The target is a CS domain-containing protein from Elysia. Its binding site runs along several β-strands and takes in nearby loops and the N-terminal segment.

Target sequence: MPDDDHTDYKVLKRVLGEVCSRDHHKGVVTVEIPCDKLIPTDNRNLPKGGTCNVRFGPESACRSFKVKLELIDEKKKTRTLWNFELRRLPGPIDKQKSSWTIVKGMIVFKLHKLEENDDWTPLVQARGIDQLLSDESS

Starting design, an 87-residue minibinder: SKDKLLKSVPIKNKKGKIILFINIYIDSDGEPYVDSSYVIYESYEKIAKYAKPDIDKDFAKELKKIMKKEGQQSSMIELIIKEVEKQ

Backbone model:
């Protein structure tokens, strides 16, 4: 990549894994993506020494999102790139109402279900929050 | 098929070192999306100010349109857009 030629930093590429989810009352599902290097800032969506780019799926009845997290460790002169993809949620979400926040050690998504009374718990228990992840691993 | 880089704009600090790239890619479905590559540490406020010589208002409008269409959210790119749009 052209950007790799312009850094003095060692580039480490990682994939974010292992997520926790909770289906709340009133149509909200949280998805927590752990990354122990995350330190929050005054801006809810900005980690210290980094950037986070979230891309929701293009459909109006959105069921997917991707995360690209970049963190710089100035002392170690490293640049770490993490990727996460949730390919198929159990049901569609309202992208405009949904949000995410950087907290210490994790990225927290608050997903607003398009159908508030849709209970994702059975599907999450059966296949996990990403309904496609287990199919590829088998 | 892999995503293709359509456009890449470097943002440079006062020493002329590239600190960030703002990229537009086209994904395998032909949809453009915005991405960034954070190369050298710099505070967010300084990054936004350093972006002004390299990001003009027309490009900022393009980024904003692509991000909205693609459901993209990035506070760093949004801060850059806001700084460029100031008169």
């Amino acid at each position: 990549m052209p950007d790799d030629d312009h850094t003095d930093y060692k580039v480490l590429k990682r994939v974010l894994g292992e997520v926790c989810s909770r289906d709340h009352h009133k149509g909200v599902v949280t998805v927590e993506i752990p990354c122990d290097k995350l330190i929050p800032t005054d801006n809810r969506n900005l980690p210290k020494g980094g950037t986070c780019n979230v891309r929701f799926g293009p459909e109006s009845a959105c069921r997917s999102f991707k995360v690209k997290l970049e963190l710089i460790d100035e002392k170690k002169k490293t640049r770490t790139l993490w990727n996460f993809e949730l390919r198929r949620l159990p049901g569609p979400i309202d992208k405009q109402k949904s949000s995410w926040t950087i907290v210490k050690g994790m990225i927290v998504f608050k997903l607003h279900k398009l159908e508030e009374n849709d209970d994702w718990t059975p599907l999450v228990q059966a296949r996990g929050i990403d309904q496609l992840l287990s199919d590829e691993s088998s | 098929s892999k995503d293709k880089l359509l456009k890449s704009v470097p943002i440079k600090n006062k020493k002329g070192k590239i600190i960030l790239f703002i990229n537009i890619y086209i994904d395998s479905d032909g949809e453009p999306y915005v991405d960034s590559s954070y190369v050298i540490y710099e505070s967010y406020e300084k990054i936004a100010k350093y972006a002004k010589p390299d990001i003009d208002k027309d490009f900022a409008k393009e980024l904003k349109k692509i991000m909205k269409k693609e459901g993209q959210q990035s506070s760093m790119i949004e801060l850059i857009i806001k700084e460029v749009e100031k008169q």

At the start, the binder's third strand makes backbone hydrogen bonds to target Asn53, Lys68, Glu70 and Arg79. Its fourth strand and the preceding loop pair with the backbone of target Val54 and Phe56. All structures and binding effects described here are computed, not measured. Each candidate is made from the best design so far and compared with it, and every change is to a binder residue.

The first candidate carries Ser75His and scores far below the starting design. Ser75, in the third helix, hydrogen-bonds to target Asn43 and Asn45 and rests against Leu46. A histidine ring may be too bulky for this small polar niche, though the variant cannot be placed reliably enough to tell.

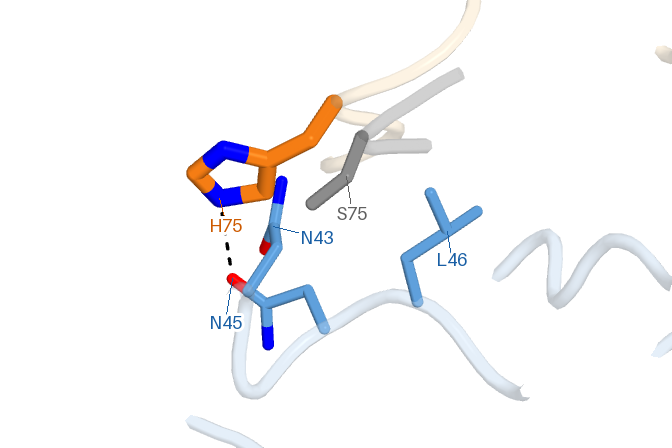
Ser75His beside target Asn43, Asn45 and Leu46, with the old side chain gray, the new one orange and target residues blue. Dashes in these pictures mark polar contacts in a single prediction; the text follows the consensus of the predictions, so the two can differ.

With Asp35Asn and Tyr44Glu, predicted affinity decreases sharply. Asp35, in the third strand, forms a salt bridge with target Lys68. Tyr44, in the first helix, lies against target Leu46 and Gly50 and hydrogen-bonds to the backbone of Pro47 and Gly50. No dependable binding mode emerges, and losing either the charge or the ring could be responsible.

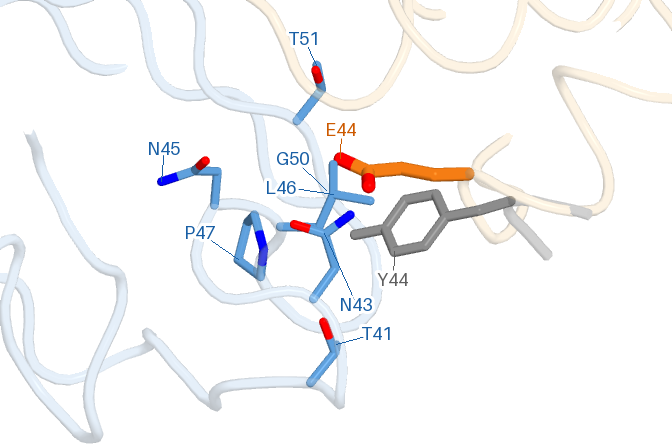
Tyr44Glu, overlaid on the earlier design's pose, with target Leu46, Pro47 and Gly50.

Glu31Asp with Gln73Lys scores far below the start. Glu31, in the third strand, only grazes target Arg55, whereas Gln73, in the fourth, pairs with the backbone of target Val54, touches Phe56 and hydrogen-bonds to Trp100. A positive charge may suit these aromatic neighbours poorly, but the new contacts are uncertain.

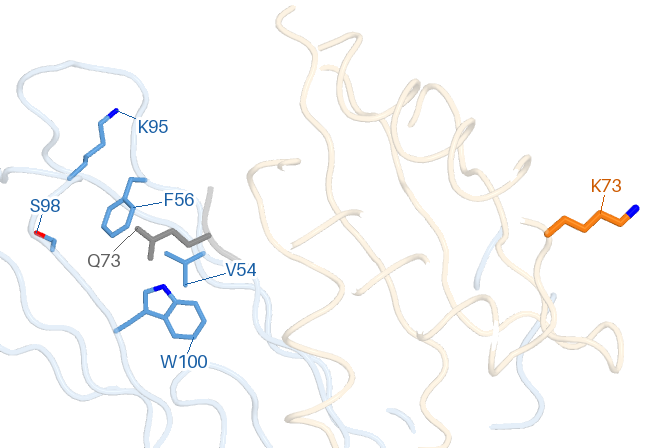
Gln73Lys, overlaid on the earlier design's pose, with target Val54, Phe56 and Trp100.

Pairing Ser37Asn with Tyr44Trp greatly decreases predicted affinity. Ser37, in the third strand, sits against target Asp3. Tryptophan keeps position 44 aromatic, but it is larger than tyrosine and lacks the hydroxyl, so it may fit the target loop badly. The modelled complex is too uncertain to confirm this.

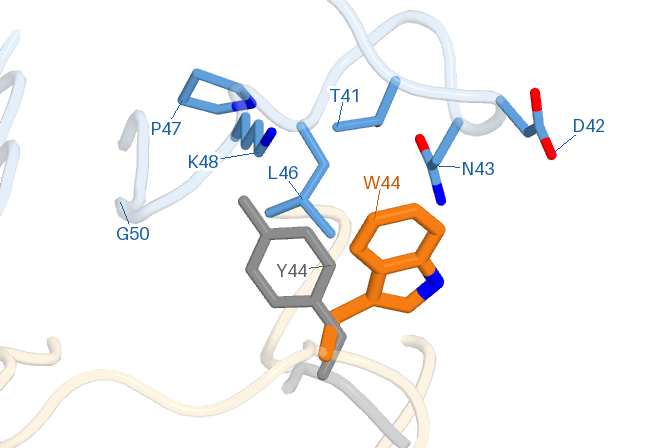
Tyr44Trp near target Asn43, Leu46, Pro47 and Gly50.

Gly71Leu, on its own, scores far below the starting design. Gly71 lies in the loop before the fourth strand and forms a backbone hydrogen bond with target Phe56. Glycine permits backbone angles that leucine disfavors, which may be why the variant has no clear placement on the target.

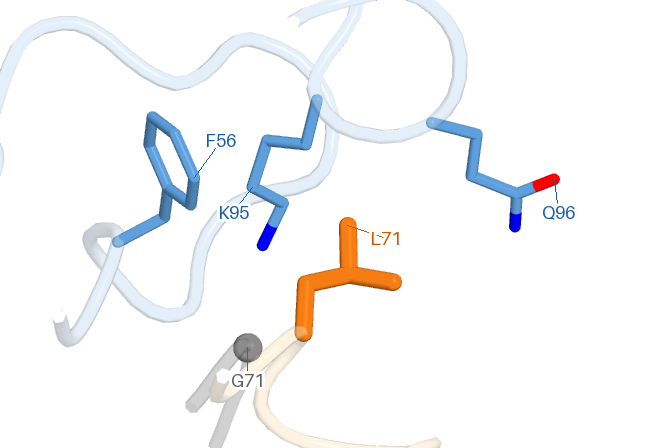
Gly71Leu with target Phe56, Lys95 and Gln96.

For Leu5Phe with Gln73Thr, predicted affinity decreases. Leu5, in the first strand, touches target Pro2, and phenylalanine would need more room there. Threonine suits a strand but may be too short to reach target Trp100 as Gln73 does. Neither idea can be checked, since the variant's contacts are unresolved.

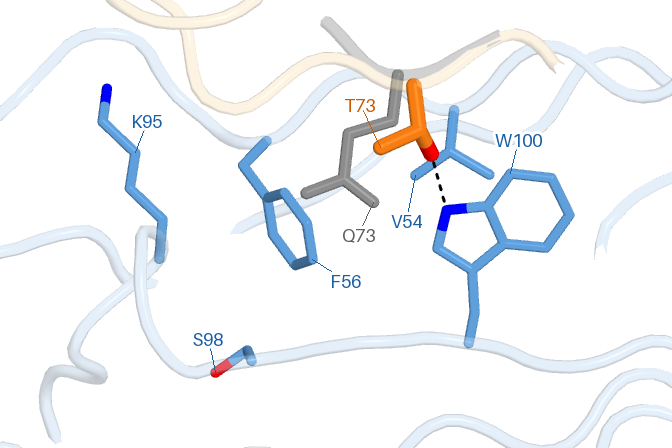
Gln73Thr with target Val54, Phe56 and Trp100.

The candidate combining Phe21Val and Met76Lys scores far below the start. Phe21, in the second strand, lies against target Asp3 and His6, while Met76, in the third helix, meets target Thr51. Shrinking one and charging the other plausibly weakens hydrophobic packing, although no reliable complex is available to show it.

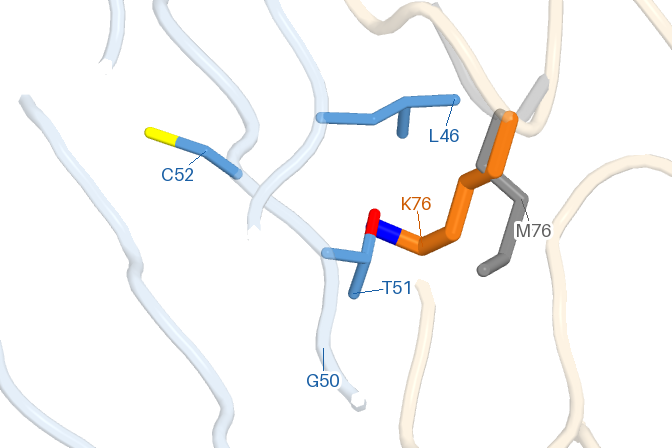
Met76Lys, overlaid on the earlier design's pose, with target Leu46, Gly50 and Thr51.

With Glu31Asn and Tyr38Leu, predicted affinity increases. Tyr38, in the third strand, contacts target Gly49, Gly50, Thr51, Glu70 and Ile72. Leucine packs against just Gly50 and Ile72 but keeps the backbone hydrogen bonds to Glu70 and Arg79, so the ring appears dispensable. Position 31 still only brushes target Arg55. Elsewhere, binder Tyr44 gains contact with target Thr41 and Asn43, and binder Ile18 leaves target His6. The smaller side chain may let the interface settle better, but the effects of the changes cannot be separated. Both are carried forward.

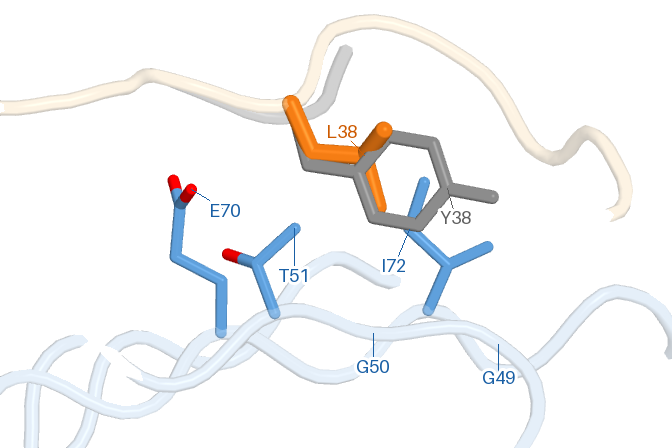
Tyr38Leu among target Gly49, Gly50, Thr51, Glu70 and Ile72.

Lys17Asp with Leu79Phe scores far below the best design so far. Lys17, in a loop, has only slight contact with target Asp8, as does Leu79, in the third helix, with target Asn43 and Leu46. Neither replacement holds a contact, and binder Tyr41 and Tyr44 lose target Ile72 and Thr41, respectively. One possible cause is repulsion between the new aspartate and the target's acidic N-terminal segment.

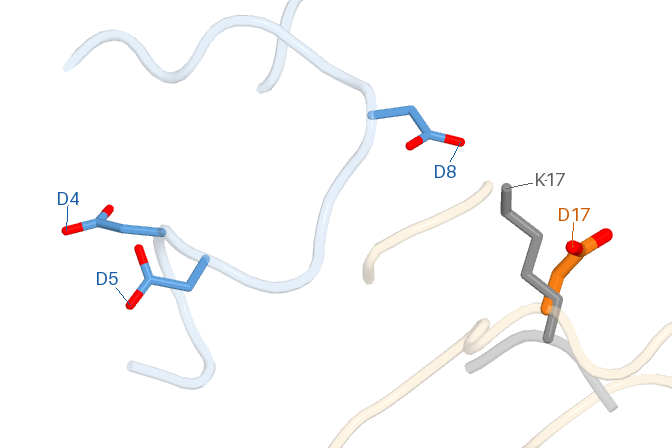
Lys17Asp near target Asp4, Asp5 and Asp8.

Next come Tyr41Phe and Gln72Asn, which together score above the best design so far. At loop position 41, phenylalanine keeps the packing against target Gly49 and Ile72 but not Glu74. In the fourth strand, Asn72 trades glutamine's contact with target Arg55 for a hydrogen bond to the Val54 backbone, which the shorter amide may be better placed to make. Binder Ser36 and Ser37 also gain hydrogen bonds to target Lys68, while binder Tyr44 gives up target Thr41 and Asn43. Either change could account for the gain, and both stay.

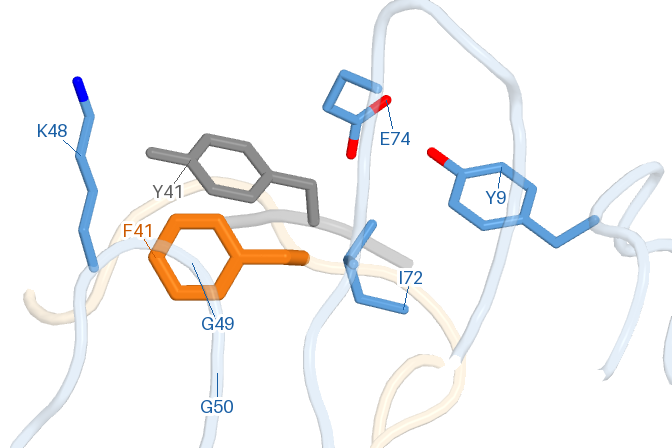
Tyr41Phe with target Gly49, Ile72 and Glu74.

Ser36Thr increases predicted affinity. Like serine, this third-strand threonine makes backbone hydrogen bonds to target Asn53 and Lys68 and a side-chain bond to Asn53, but it also bonds to Glu70. Binder Ser37 gains a hydrogen bond to target Asp3, and binder Asn72 meets target Arg55. Threonine keeps the hydroxyl and adds a β-branch, which probably steadies the strand and orients that hydroxyl. The change joins the best design so far.

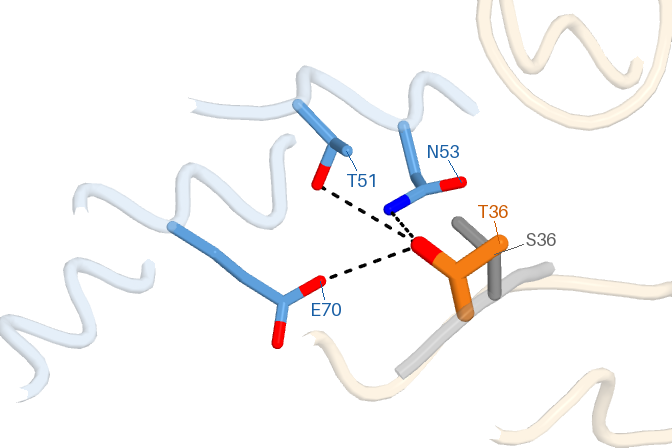
Ser36Thr with target Thr51, Asn53 and Glu70.

Ser74Asn leaves predicted affinity about the same. Ser74, in the fourth strand, hydrogen-bonds to target Asn53, and asparagine reaches both Asn53 and Thr51. However, binder Thr36 loses its bonds to Asn53, and binder Asp35 comes close to the like-charged target Glu70. Local gains seem to be offset by losses nearby, and serine stays.

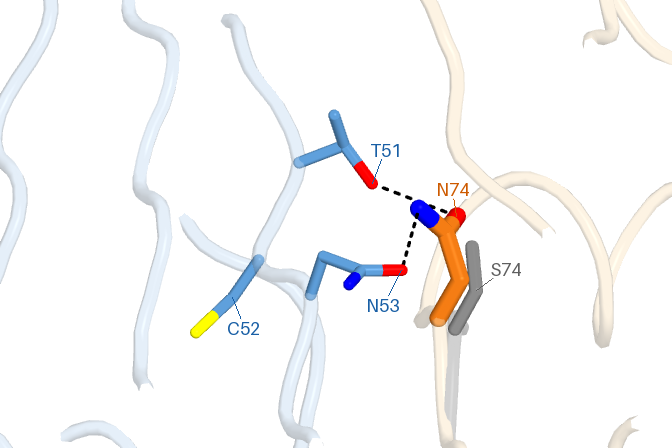
Ser74Asn with target Thr51, Cys52 and Asn53.

A candidate with Ser37Asn and Phe41Leu scores below the best design so far. Ser37 touches target Pro2 and hydrogen-bonds to Asp3, whereas asparagine only skims Lys68 and Glu70. Leu41 still packs against target Gly49 and Ile72, though its backbone hydrogen bond moves from Glu74 to His6. Binder Leu5 and Phe21 lose target Pro2 and His6, respectively, suggesting a looser hold on the N-terminal segment.

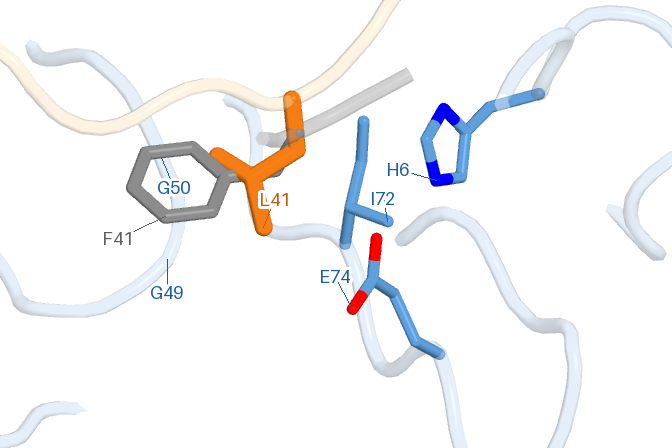
Phe41Leu with target His6, Gly49, Ile72 and Glu74.

Pro32Glu with Leu79Phe scores about level with the best design so far. Pro32, in the third strand, hardly reaches target Arg55, and glutamate makes no lasting contact. Phe79 rests on target Leu46 just as leucine now does, although a few contacts elsewhere lapse. This tolerance hints that Lys17Asp drove the earlier drop, but the surrounding design has since changed. Neither change is kept.

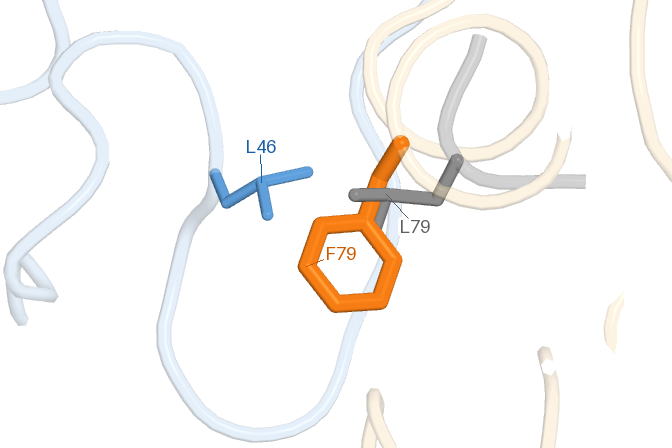
Leu79Phe beside target Leu46.

When Leu5Arg and Phe21Asn are combined, predicted affinity decreases. Leu5 and Phe21 both cover target Pro2, and Phe21 also meets His6. Neither polar replacement stays in touch with the target, and binder Ser37 loses target Pro2 and Asp3. The proline and histidine rings appear to favor nonpolar partners.

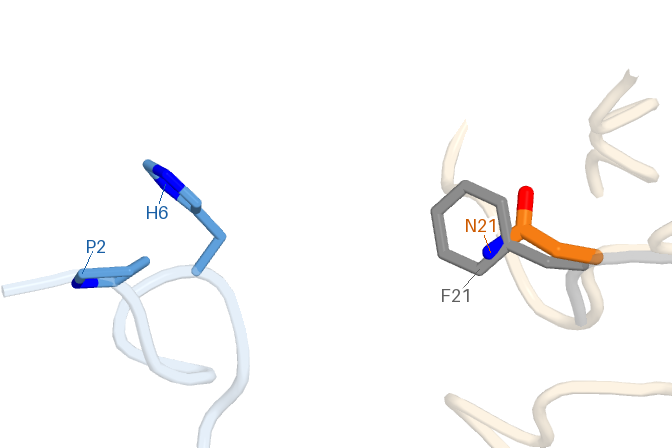
Phe21Asn with target Pro2 and His6.

Phe41Gly with Glu70Ser scores far below the best design so far. Glycine keeps the backbone hydrogen bond to target Glu74 but has no side chain to cover Gly49 and Ile72. Binder Glu70, in the second helix, began with a salt bridge to target Arg55 but by now only grazes it, as does serine. Lost packing and a more flexible loop at position 41 are therefore the likelier causes.

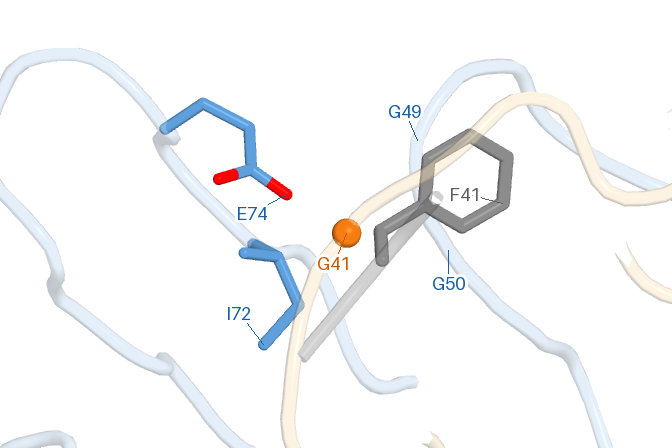
Phe41Gly with target Gly49, Ile72 and Glu74.

Phe41Pro and Tyr44Leu together bring a large decrease in predicted affinity. Proline touches target Ile72 and Glu74 but loses Gly49 and the backbone hydrogen bond to Glu74. Leu44 keeps target Leu46 while giving up the packing against Gly50 and the hydrogen bonds to the Pro47 and Gly50 backbone. Nonpolar character alone seems insufficient at one or both positions.

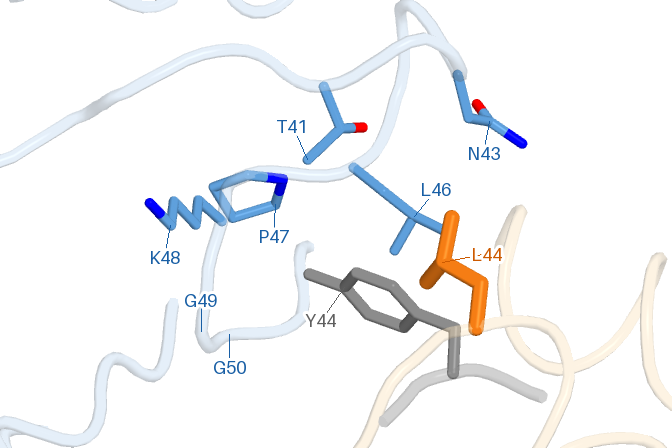
Tyr44Leu with target Leu46, Pro47 and Gly50.

Phe21Glu with Pro32Glu scores below the best design so far. Neither glutamate settles against the target, so the packing of Phe21 against target Pro2 and His6 disappears, and binder Leu5 and Ser37 also leave Pro2. Since Pro32Glu is tolerated in another pairing, the more probable cause is replacing a ring with a negative charge beside an acidic segment.

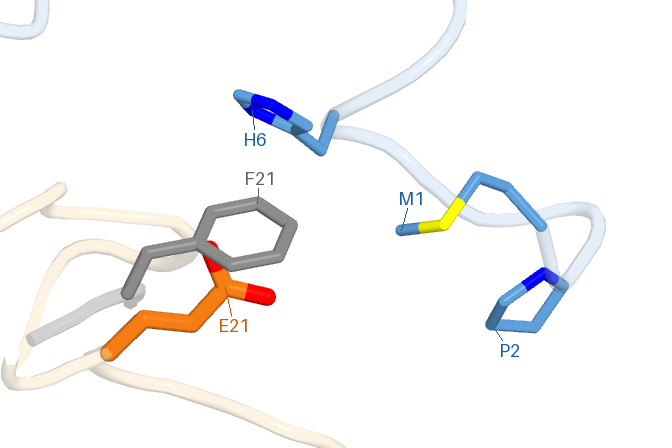
Phe21Glu with target Met1, Pro2 and His6.

The best design overall carries Glu31Asn, Ser36Thr, Tyr38Leu, Tyr41Phe and Gln72Asn. It scores far above the start, and its interface is predicted with confidence.

Final sequence: SKDKLLKSVPIKNKKGKIILFINIYIDSDGNPYVDTSLVIFESYEKIAKYAKPDIDKDFAKELKKIMKKEGNQSSMIELIIKEVEKQ

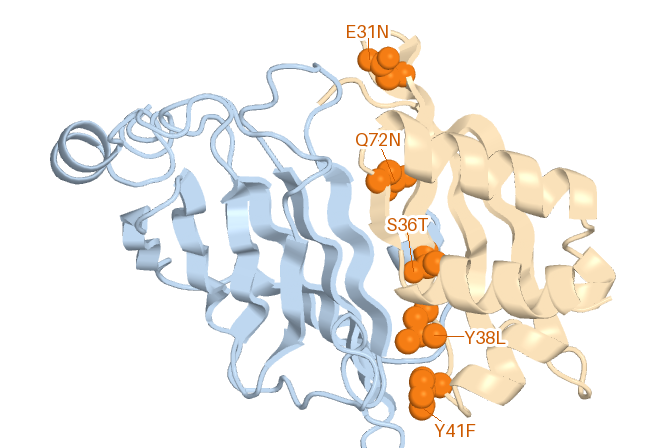
The whole final complex, with the target pale blue, the binder pale orange and side chains that differ from the start as orange spheres.

Against this target, the predictions favor a binder that hydrogen-bonds along the target's strands and covers the neighbouring nonpolar patches. The clearest single gain is threonine at binder position 36, linking target Asn53 and Glu70. Along the same strand, the favored design has an acidic Asp35 for target Lys68, a small polar Ser37 for target Asp3, and an aliphatic Leu38 for target Gly50 and Ile72. Binder Gly71, Asn72 and Gln73 supply a flexible turn and neutral amides facing target Val54, Phe56 and Trp100.

Around these strands, the predictions favor binder Phe41 over target Gly49 and Ile72, the ring and hydroxyl of binder Tyr44 at the Leu46 to Gly50 target loop, and a small Ser75 beside target Asn45. Nonpolar binder residues also cover target Pro2 and His6, through Leu5 and Phe21, and target Thr51, through Met76.

The predictions argue most directly against bulk at binder positions 71 and 75. With less certainty, because these changes come in pairs, they disfavor replacing Tyr44 or Gln73, asparagine at 37, removing the aromatic ring at 41, and placing polar residues at 5 and 21 or negative charge near the target's acidic N-terminal segment.